Designing a nanobody against a YciI family protein

The target is a YciI family protein from Luteolibacter, possibly a single domain of it: MQFVLLIIHADPARWNSLTTDQRNEVHEACGVWHQELVDKGVAVHAVGLQAPDTTTVVRQKSGSVIVTDGPFSESKEVIGGFEIIDCASKEEAIAIAGRFPALDAGAVIEVRPTVTGPCKD

The starting design is this nanobody: QVKLQESGGGLVQPGGSLRLSCASSVPLDSIVRVGWYRQAPGKQRELVAGIIGFSYRKYADSVKGRFTISRDDAKNTVFLQMNSLTTEDTAVYYCNARVLEGERFEDYWGQGTQVTVSS

Backbone model:
Amino acid sequence: MQFVLLIIHADPARWNSLTTDQRNEVHEACGVWHQELVDKGVAVHAVGLQAPDTTTVVRQKSGSVIVTDGPFSESKEVIGGFEIIDCASKEEAIAIAGRFPALDAGAVIEVRPTVTGPCKD
Amino acid sequence: QVKLQESGGGLVQPGGSLRLSCASSVPLDSIVRVGWYRQAPGKQRELVAGIIGFSYRKYADSVKGRFTISRDDAKNTVFLQMNSLTTEDTAVYYCNARVLEGERFEDYWGQGTQVTVSS
């Protein structure tokens, strides 16, 4: 079964309260967490995202396609990346997410199963 | 039920050392988070040190550099090495394990072991 673990920076005040060394420790721990998923054959794909100020938004407005800088949402909760995993059950996916080290540093993981095939209507 | 048994507490002089052990009734690799908390009289229970997954270790600022958490998977045991103890470290120390049961995380606690630092 495939799941997306959507990594969300939900508490930037918590993250900003850490020292540089503490942030580096969290990043290193997240790397170890990912490597454990690779070693178990669970990891399918993972990517981290740059800061929201690097975002370009493309949308249709009044019959025209327009392009704007900055994130689509003004929410403080920012998508930081994702991991696609292939594991035996939703319980296993939740356990994997529960081991994510940045949960203590203001991150949240949304565990969402994937659909099979193309986009659904 | 997960059972946790702490040992290694006792009376020690300031500047001394103790090593706490927490034996688990389940394999450590089935535990999402494991760690040590402490509670001094009249205070709230606070995190001392924890292991998330296999290798991420977290420490309270007040113990960083003095305490070391470790695990021995073959013995299903978690350790807390406590060095350079001060009277401020006097507390009951509790082992905690967080386990996924179904789709809910459940916390299990040991009964605690007393650490007393006094001259």

Residues are numbered sequentially along each chain, not by an antibody scheme. Every structure and binding effect here is inferred by computation, and none is measured.

The nanobody sits against target helices. In its CDR1, Val32 rests on target Gly98 and Arg99, and Arg33 forms a salt bridge with target Asp104. In CDR2, Lys58 also pairs with that aspartate, while Ile52, Phe54 and Tyr56 meet target Arg99, Glu36 and the Ala29/Pro101 patch, respectively. In CDR3, Leu100, Glu103 and Phe105 gather around target Ile94. Framework Lys64 pairs with target Glu25. Each round makes swaps in the current lead, initially this design.

Round 1. With glutamine in place of Arg98 in CDR3, predicted affinity is higher. Neither side chain holds a lasting target contact, so the contacts offer little explanation. Elsewhere, binder Lys58 settles against target Asp104, and binder Phe105 leaves target Gly98. This becomes the current lead.

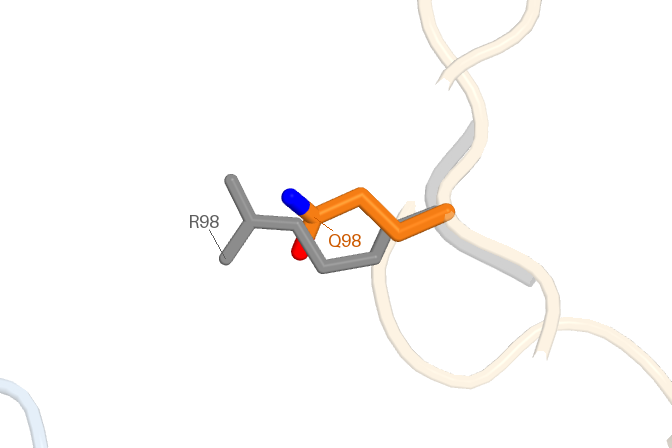
Glutamine in place of Arg98, with no target residue near enough to draw; close-ups show old side chains in gray, new ones in orange and target residues in blue. Each close-up shows one of several predicted models, with close polar atoms joined by dashes; some don't hold up in repeat predictions, and the text doesn't count them.

Round 2. The variant with alanine in place of Lys58 is expected to bind far more weakly than the current lead. This CDR2 lysine pairs with target Asp104, despite the like charge of target Arg14 nearby. Alanine offers neither reach nor charge, and no reliable pose emerges, suggesting that the salt bridge anchors the binder.

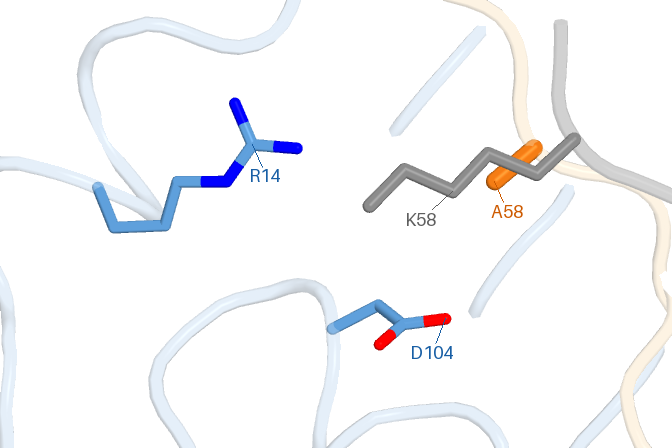
Alanine in place of Lys58, with target Arg14 and Asp104.

Round 3. Asparagine in place of Gly102 and leucine in place of Glu103 yield a binder predicted to grip about as firmly. Asn102 makes no lasting contact. Leucine gives up a salt bridge to target Lys90, but lies against it, Glu91 and Ile94 without glutamate's repulsion from Glu91. These effects may cancel, and the lead stays.

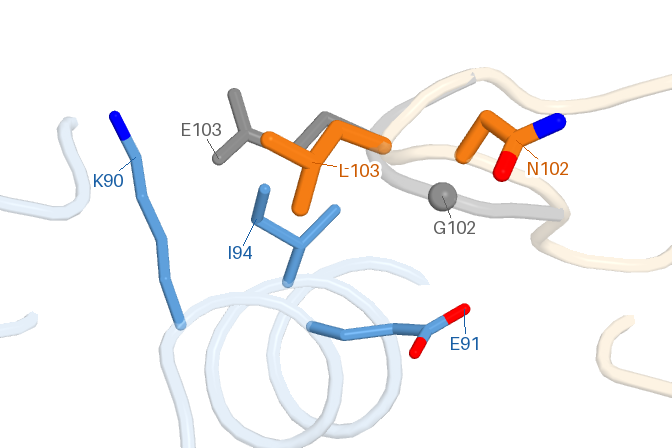
Leucine at 103 and asparagine at 102, with target Lys90, Glu91 and Ile94.

Round 4. With glutamate in place of Ser55 and serine in place of Lys58, modelled binding is severely impaired. Ser55 only grazes target Val32, whereas Lys58 supplies a salt bridge to target Asp104. The variant cannot be placed reliably, and round 2 suggests that losing the lysine could suffice.

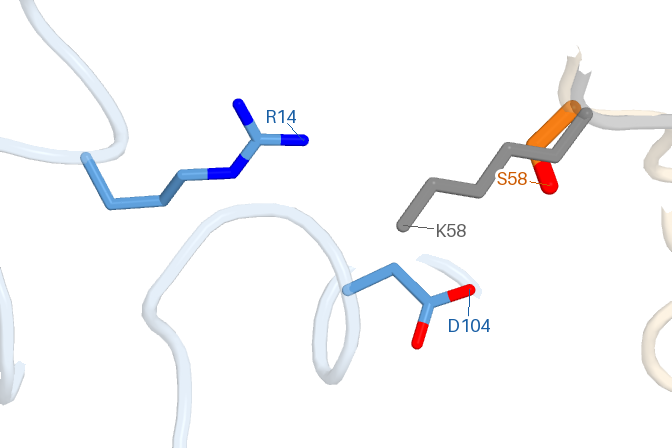
Serine in place of Lys58, with target Arg14 and Asp104.

Round 5. Tyrosine in place of Arg33 and proline in place of Gly53 are predicted to make a much poorer binder. One removes a positive partner of target Asp104, and the other constrains the CDR2 backbone beside target Arg99. Either could explain why no dependable pose is found.

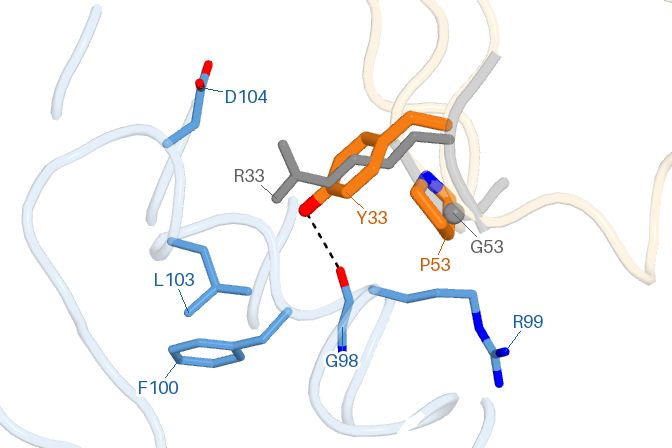
Tyrosine at 33 and proline at 53, with target residues including Arg99 and Asp104.

Round 6. Carrying phenylalanine in place of Tyr56, the binder roughly matches the current lead in predicted binding. Both rings lie against target Ala29 and Pro101, so the hydroxyl seems dispensable on this nonpolar patch. The lead keeps tyrosine.

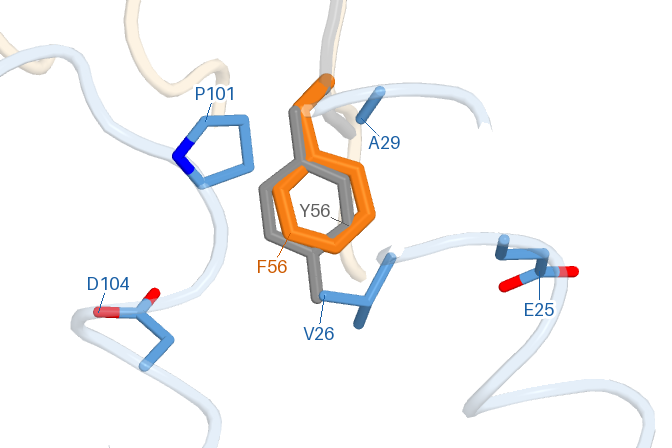
Phenylalanine in place of Tyr56, with target residues including Ala29 and Pro101.

Round 7. With leucine in place of Ile52 and isoleucine in place of Gly102, predicted affinity is much lower. Ile52 rests against target Arg99, and Gly102 skims target Glu91. Altered branching or added bulk might spoil the fit, but without a credible pose the cause stays open.

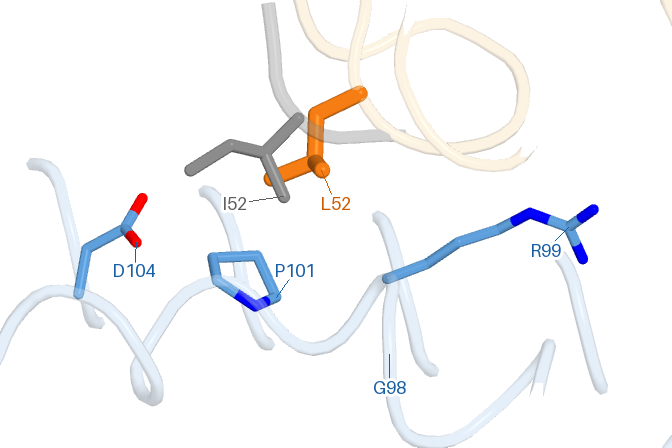
Leucine in place of Ile52, with target Gly98, Arg99, Pro101 and Asp104.

Round 8. The variant with asparagine in place of Ser30, valine in place of Ile52 and valine in place of Leu100 is predicted to bind more strongly. Asn30 still only brushes target Arg99. The smaller valines preserve their predecessors' contacts, Val52 with target Arg99 and Val100 with target Glu91, Ile94 and Ala95. Binder Phe105 regains target Gly98, and binder Glu103 escapes repulsion from target Glu91. The fit may be closer overall, and all three swaps carry forward.

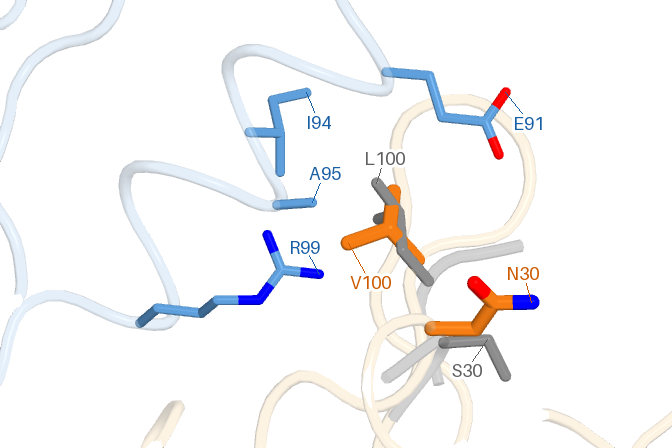
Valine at 100 and asparagine at 30, with target Glu91, Ile94, Ala95 and Arg99.

Round 9. Serine in place of Arg33 and threonine in place of Val100 yield a binder predicted to grip less firmly. Serine loses arginine's salt bridge to target Asp104 and its hydrogen bond to the target Gly98 backbone. The more polar threonine keeps target Ile94 and Ala95 but loses Glu91. A new hydrogen bond from binder Tyr56 to target Asp104 apparently cannot compensate.

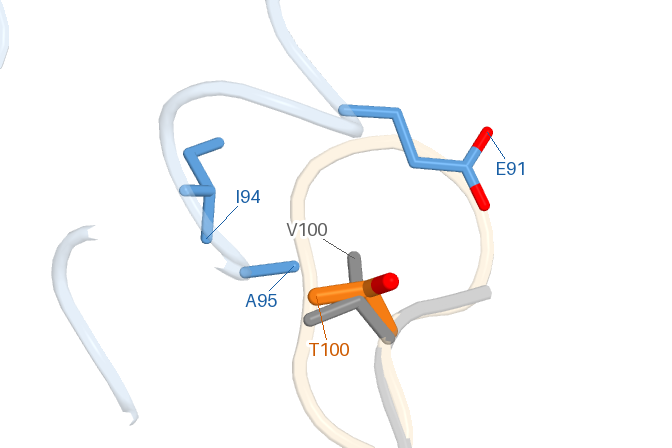
Threonine in place of Val100, with target Glu91, Ile94 and Ala95.

Round 10. With tyrosine in place of Phe54 and asparagine in place of Gly102, modelled binding is improved. The ring still meets target Glu36, and the backbone at 102 still hydrogen-bonds to target Glu91. A hydroxyl may suit the ring's charged surroundings, but the unchanged contacts do not establish a cause. Both swaps join the lead.

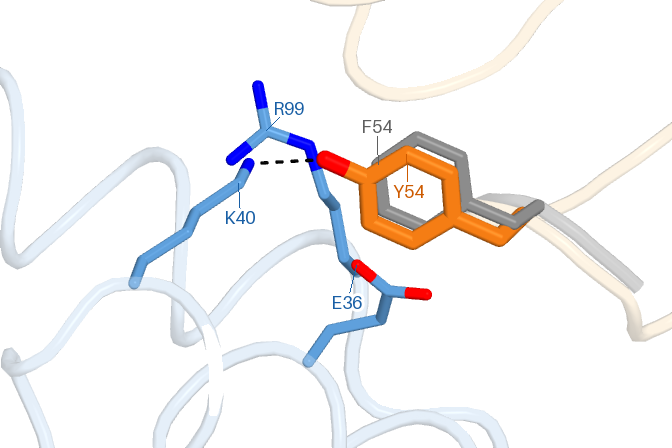
Tyrosine in place of Phe54, with target Glu36, Lys40 and Arg99.

Round 11. Serine in place of Asp29, arginine in place of Asn30 and glycine in place of Glu103 are expected to make a far poorer binder. Ser29 keeps a backbone hydrogen bond to target Arg99, and Arg30 finds no stable partner. Glycine trades side-chain contact with target Lys90, Glu91 and Ile94 for a backbone hydrogen bond to Glu91. That lost surface may contribute, as may the more positive CDR1.

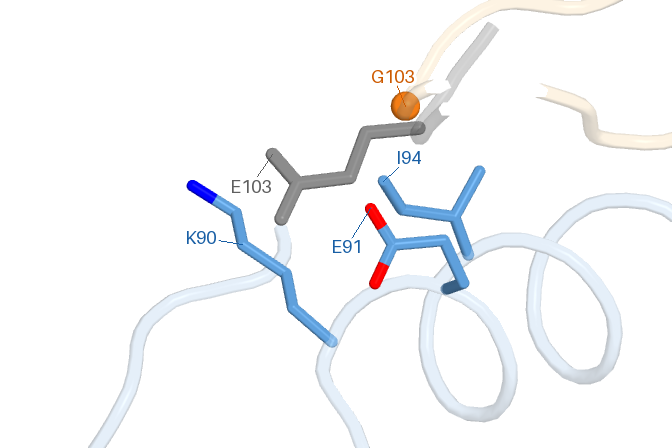
Glycine in place of Glu103, with target Lys90, Glu91 and Ile94.

Round 12. Carrying proline in place of Val100 and glutamine in place of Glu103, the binder underperforms the current lead in predicted binding. Glutamine keeps glutamate's contacts, but proline loses target Glu91 and Ile94, retaining only Ala95. Binder Val32 also leaves target Gly98. Proline is the likelier cause, though it is not tested alone.

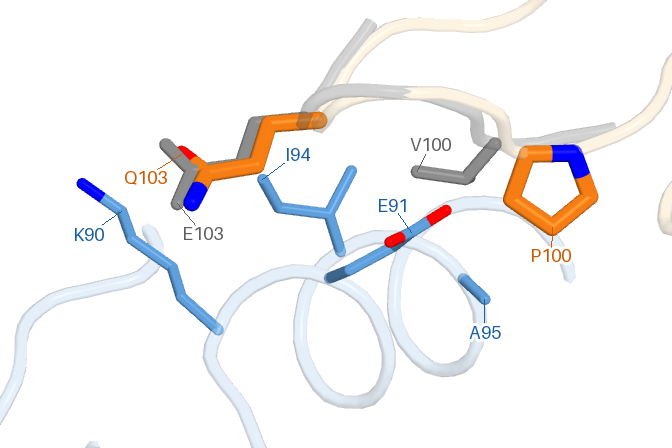
Glutamine at 103 and proline at 100, with target Lys90, Glu91, Ile94 and Ala95.

Round 13. With leucine in place of Tyr56 and isoleucine in place of Phe105, predicted affinity is higher. Leucine keeps target Ala29 and Pro101 and exchanges Val26 for Glu25, while Ile105 lets go of target Ile94 and Gly98. In CDR1, Asn30 now hydrogen-bonds to target Glu91 and touches Ala95, and the backbone bond to target Arg99 passes from binder Asp29 to Ile31. Binder Val52 loses that arginine. Shedding two rings may let the binder reseat, and both swaps carry forward.

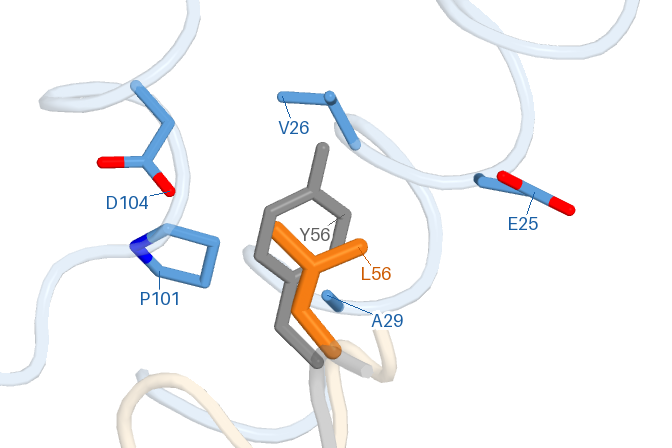
Leucine in place of Tyr56, with target residues including Glu25, Ala29 and Pro101.

Round 14. The variant with valine in place of Asn30 and glycine in place of Arg33 is expected to bind far more weakly. Valine cannot make asparagine's hydrogen bond to target Glu91 and loses Ala95, while glycine forfeits the salt bridge to target Asp104. Together these losses seem to outweigh a restored salt bridge between binder Glu103 and target Lys90.

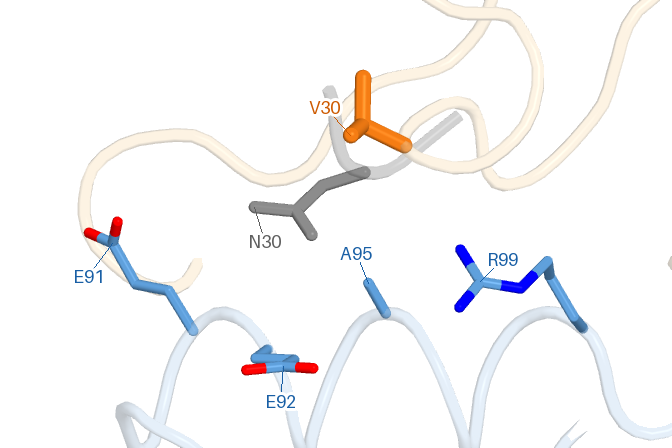
Valine in place of Asn30, with target Glu91, Glu92, Ala95 and Arg99.

Round 15. Serine in place of the binder's Val32 yields a design predicted to grip much less firmly. Valine nestles among target Ala95, Gly98 and Arg99. Serine keeps Gly98 and hydrogen-bonds to the Ala95 backbone, but neighbouring Asn30 and Ile31 lose their hydrogen bonds, while binder Asp29 gains target Lys40 and Arg99. This lone swap suggests that valine's nonpolar bulk seats CDR1.

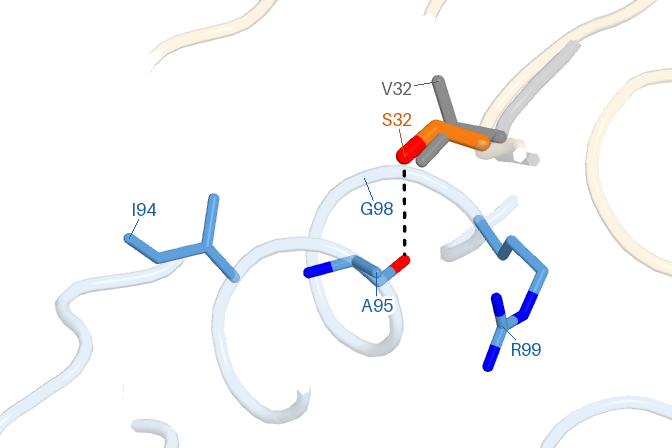
Serine in place of binder Val32, with target Ile94, Ala95, Gly98 and Arg99.

Round 16. With lysine in place of both Asn102 and Glu103, modelled binding is impaired. The backbone hydrogen bond to target Glu91 moves from 102 to 103, and binder Asn30 loses its own bond to that glutamate. Lys103 still lies against target Lys90 and Ile94, where positive charge may be unwelcome.

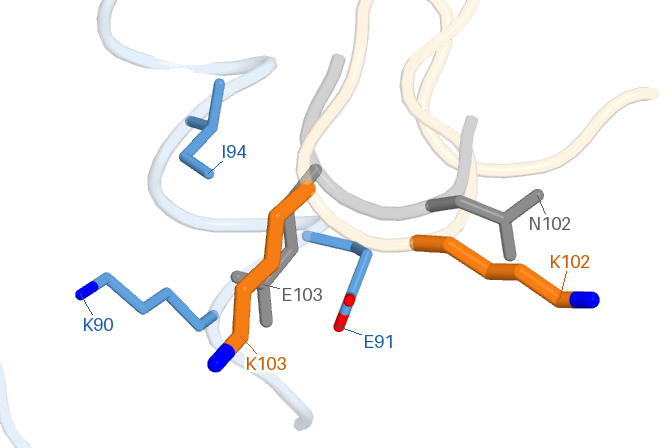
Lysines at 102 and 103, with target Lys90, Glu91 and Ile94.

Round 17. Asparagine in place of Arg33, phenylalanine in place of Gly53 and asparagine in place of Lys58 are predicted to make a far poorer binder. Both salt-bridge partners of target Asp104 go, and a large ring replaces the glycine beside target Arg99. No trustworthy pose results, as with the earlier losses of Lys58.

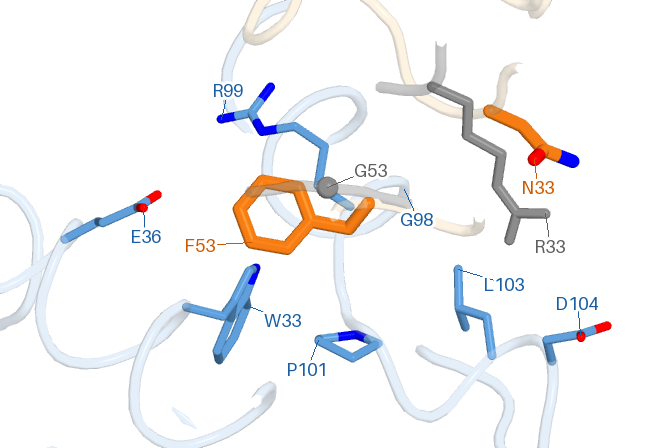
Phenylalanine at 53 and asparagine at 33, with target residues including Trp33, Arg99 and Asp104.

Round 18. Carrying lysine in place of Arg33 and leucine in place of Ser55, the binder about matches the current lead in predicted binding. Lysine keeps the charge but makes no lasting contact. Leucine retains target Val32 and adds side-chain contact and a backbone hydrogen bond to target Glu36, perhaps offsetting the lost salt bridge. The lead stays.

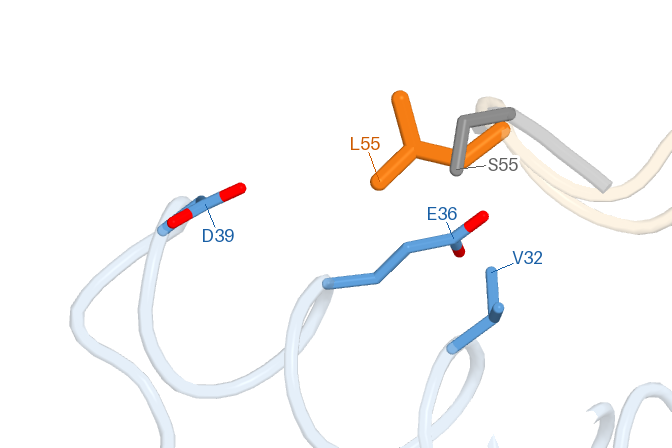
Leucine in place of Ser55, with the old binder laid onto the new pose, beside target Val32, Glu36 and Asp39.

The best design comes from round 13 and carries Asn30, Val52, Tyr54, Leu56, Gln98, Val100, Asn102 and Ile105. It is predicted to bind far better than the start, with a confidently modelled interface: QVKLQESGGGLVQPGGSLRLSCASSVPLDNIVRVGWYRQAPGKQRELVAGIVGYSLRKYADSVKGRFTISRDDAKNTVFLQMNSLTTEDTAVYYCNAQVVENERIEDYWGQGTQVTVSS

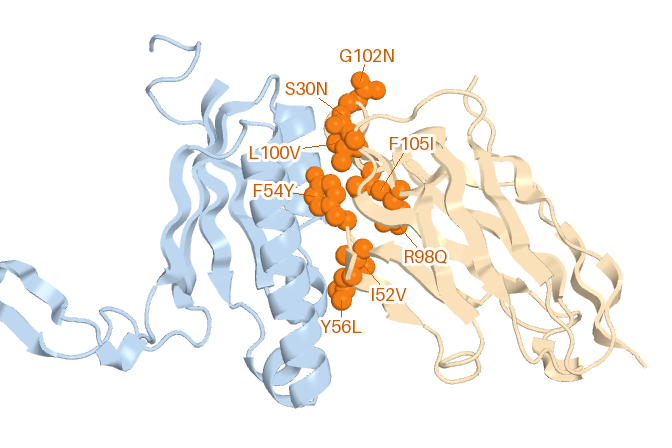
The whole final complex, with the target pale blue, the binder pale orange and side chains that differ from the start as orange spheres.

For this target, the predictions favor positive charge facing its Asp104. Binder Lys58 appears essential, since every variant lacking it loses a reliable pose. Arg33 supports it, and only lysine, accompanied by Leu55, replaces it without predicted loss.

They also favor compact nonpolar side chains against the helices: binder Val32 on target Ala95, Gly98 and Arg99, Val100 on target Glu91, Ile94 and Ala95, and Leu56 on target Ala29 and Pro101. Binder position 103 seems to need a side chain covering target Lys90 and Ile94, though not necessarily a charged one. Polar groups complete the final model, with binder Asn30 and the Asn102 backbone hydrogen-bonding to target Glu91, and binder Tyr54 resting on target Trp33 and Glu36 while hydrogen-bonding to Lys40 and Arg99.

The clearest things to avoid in the binder are removing Lys58 and putting serine at 32. Neutral residues at 33, replacements for Gly53, proline or threonine at 100, and glycine or lysine at 103 are also disfavored, though that evidence comes only from combined swaps.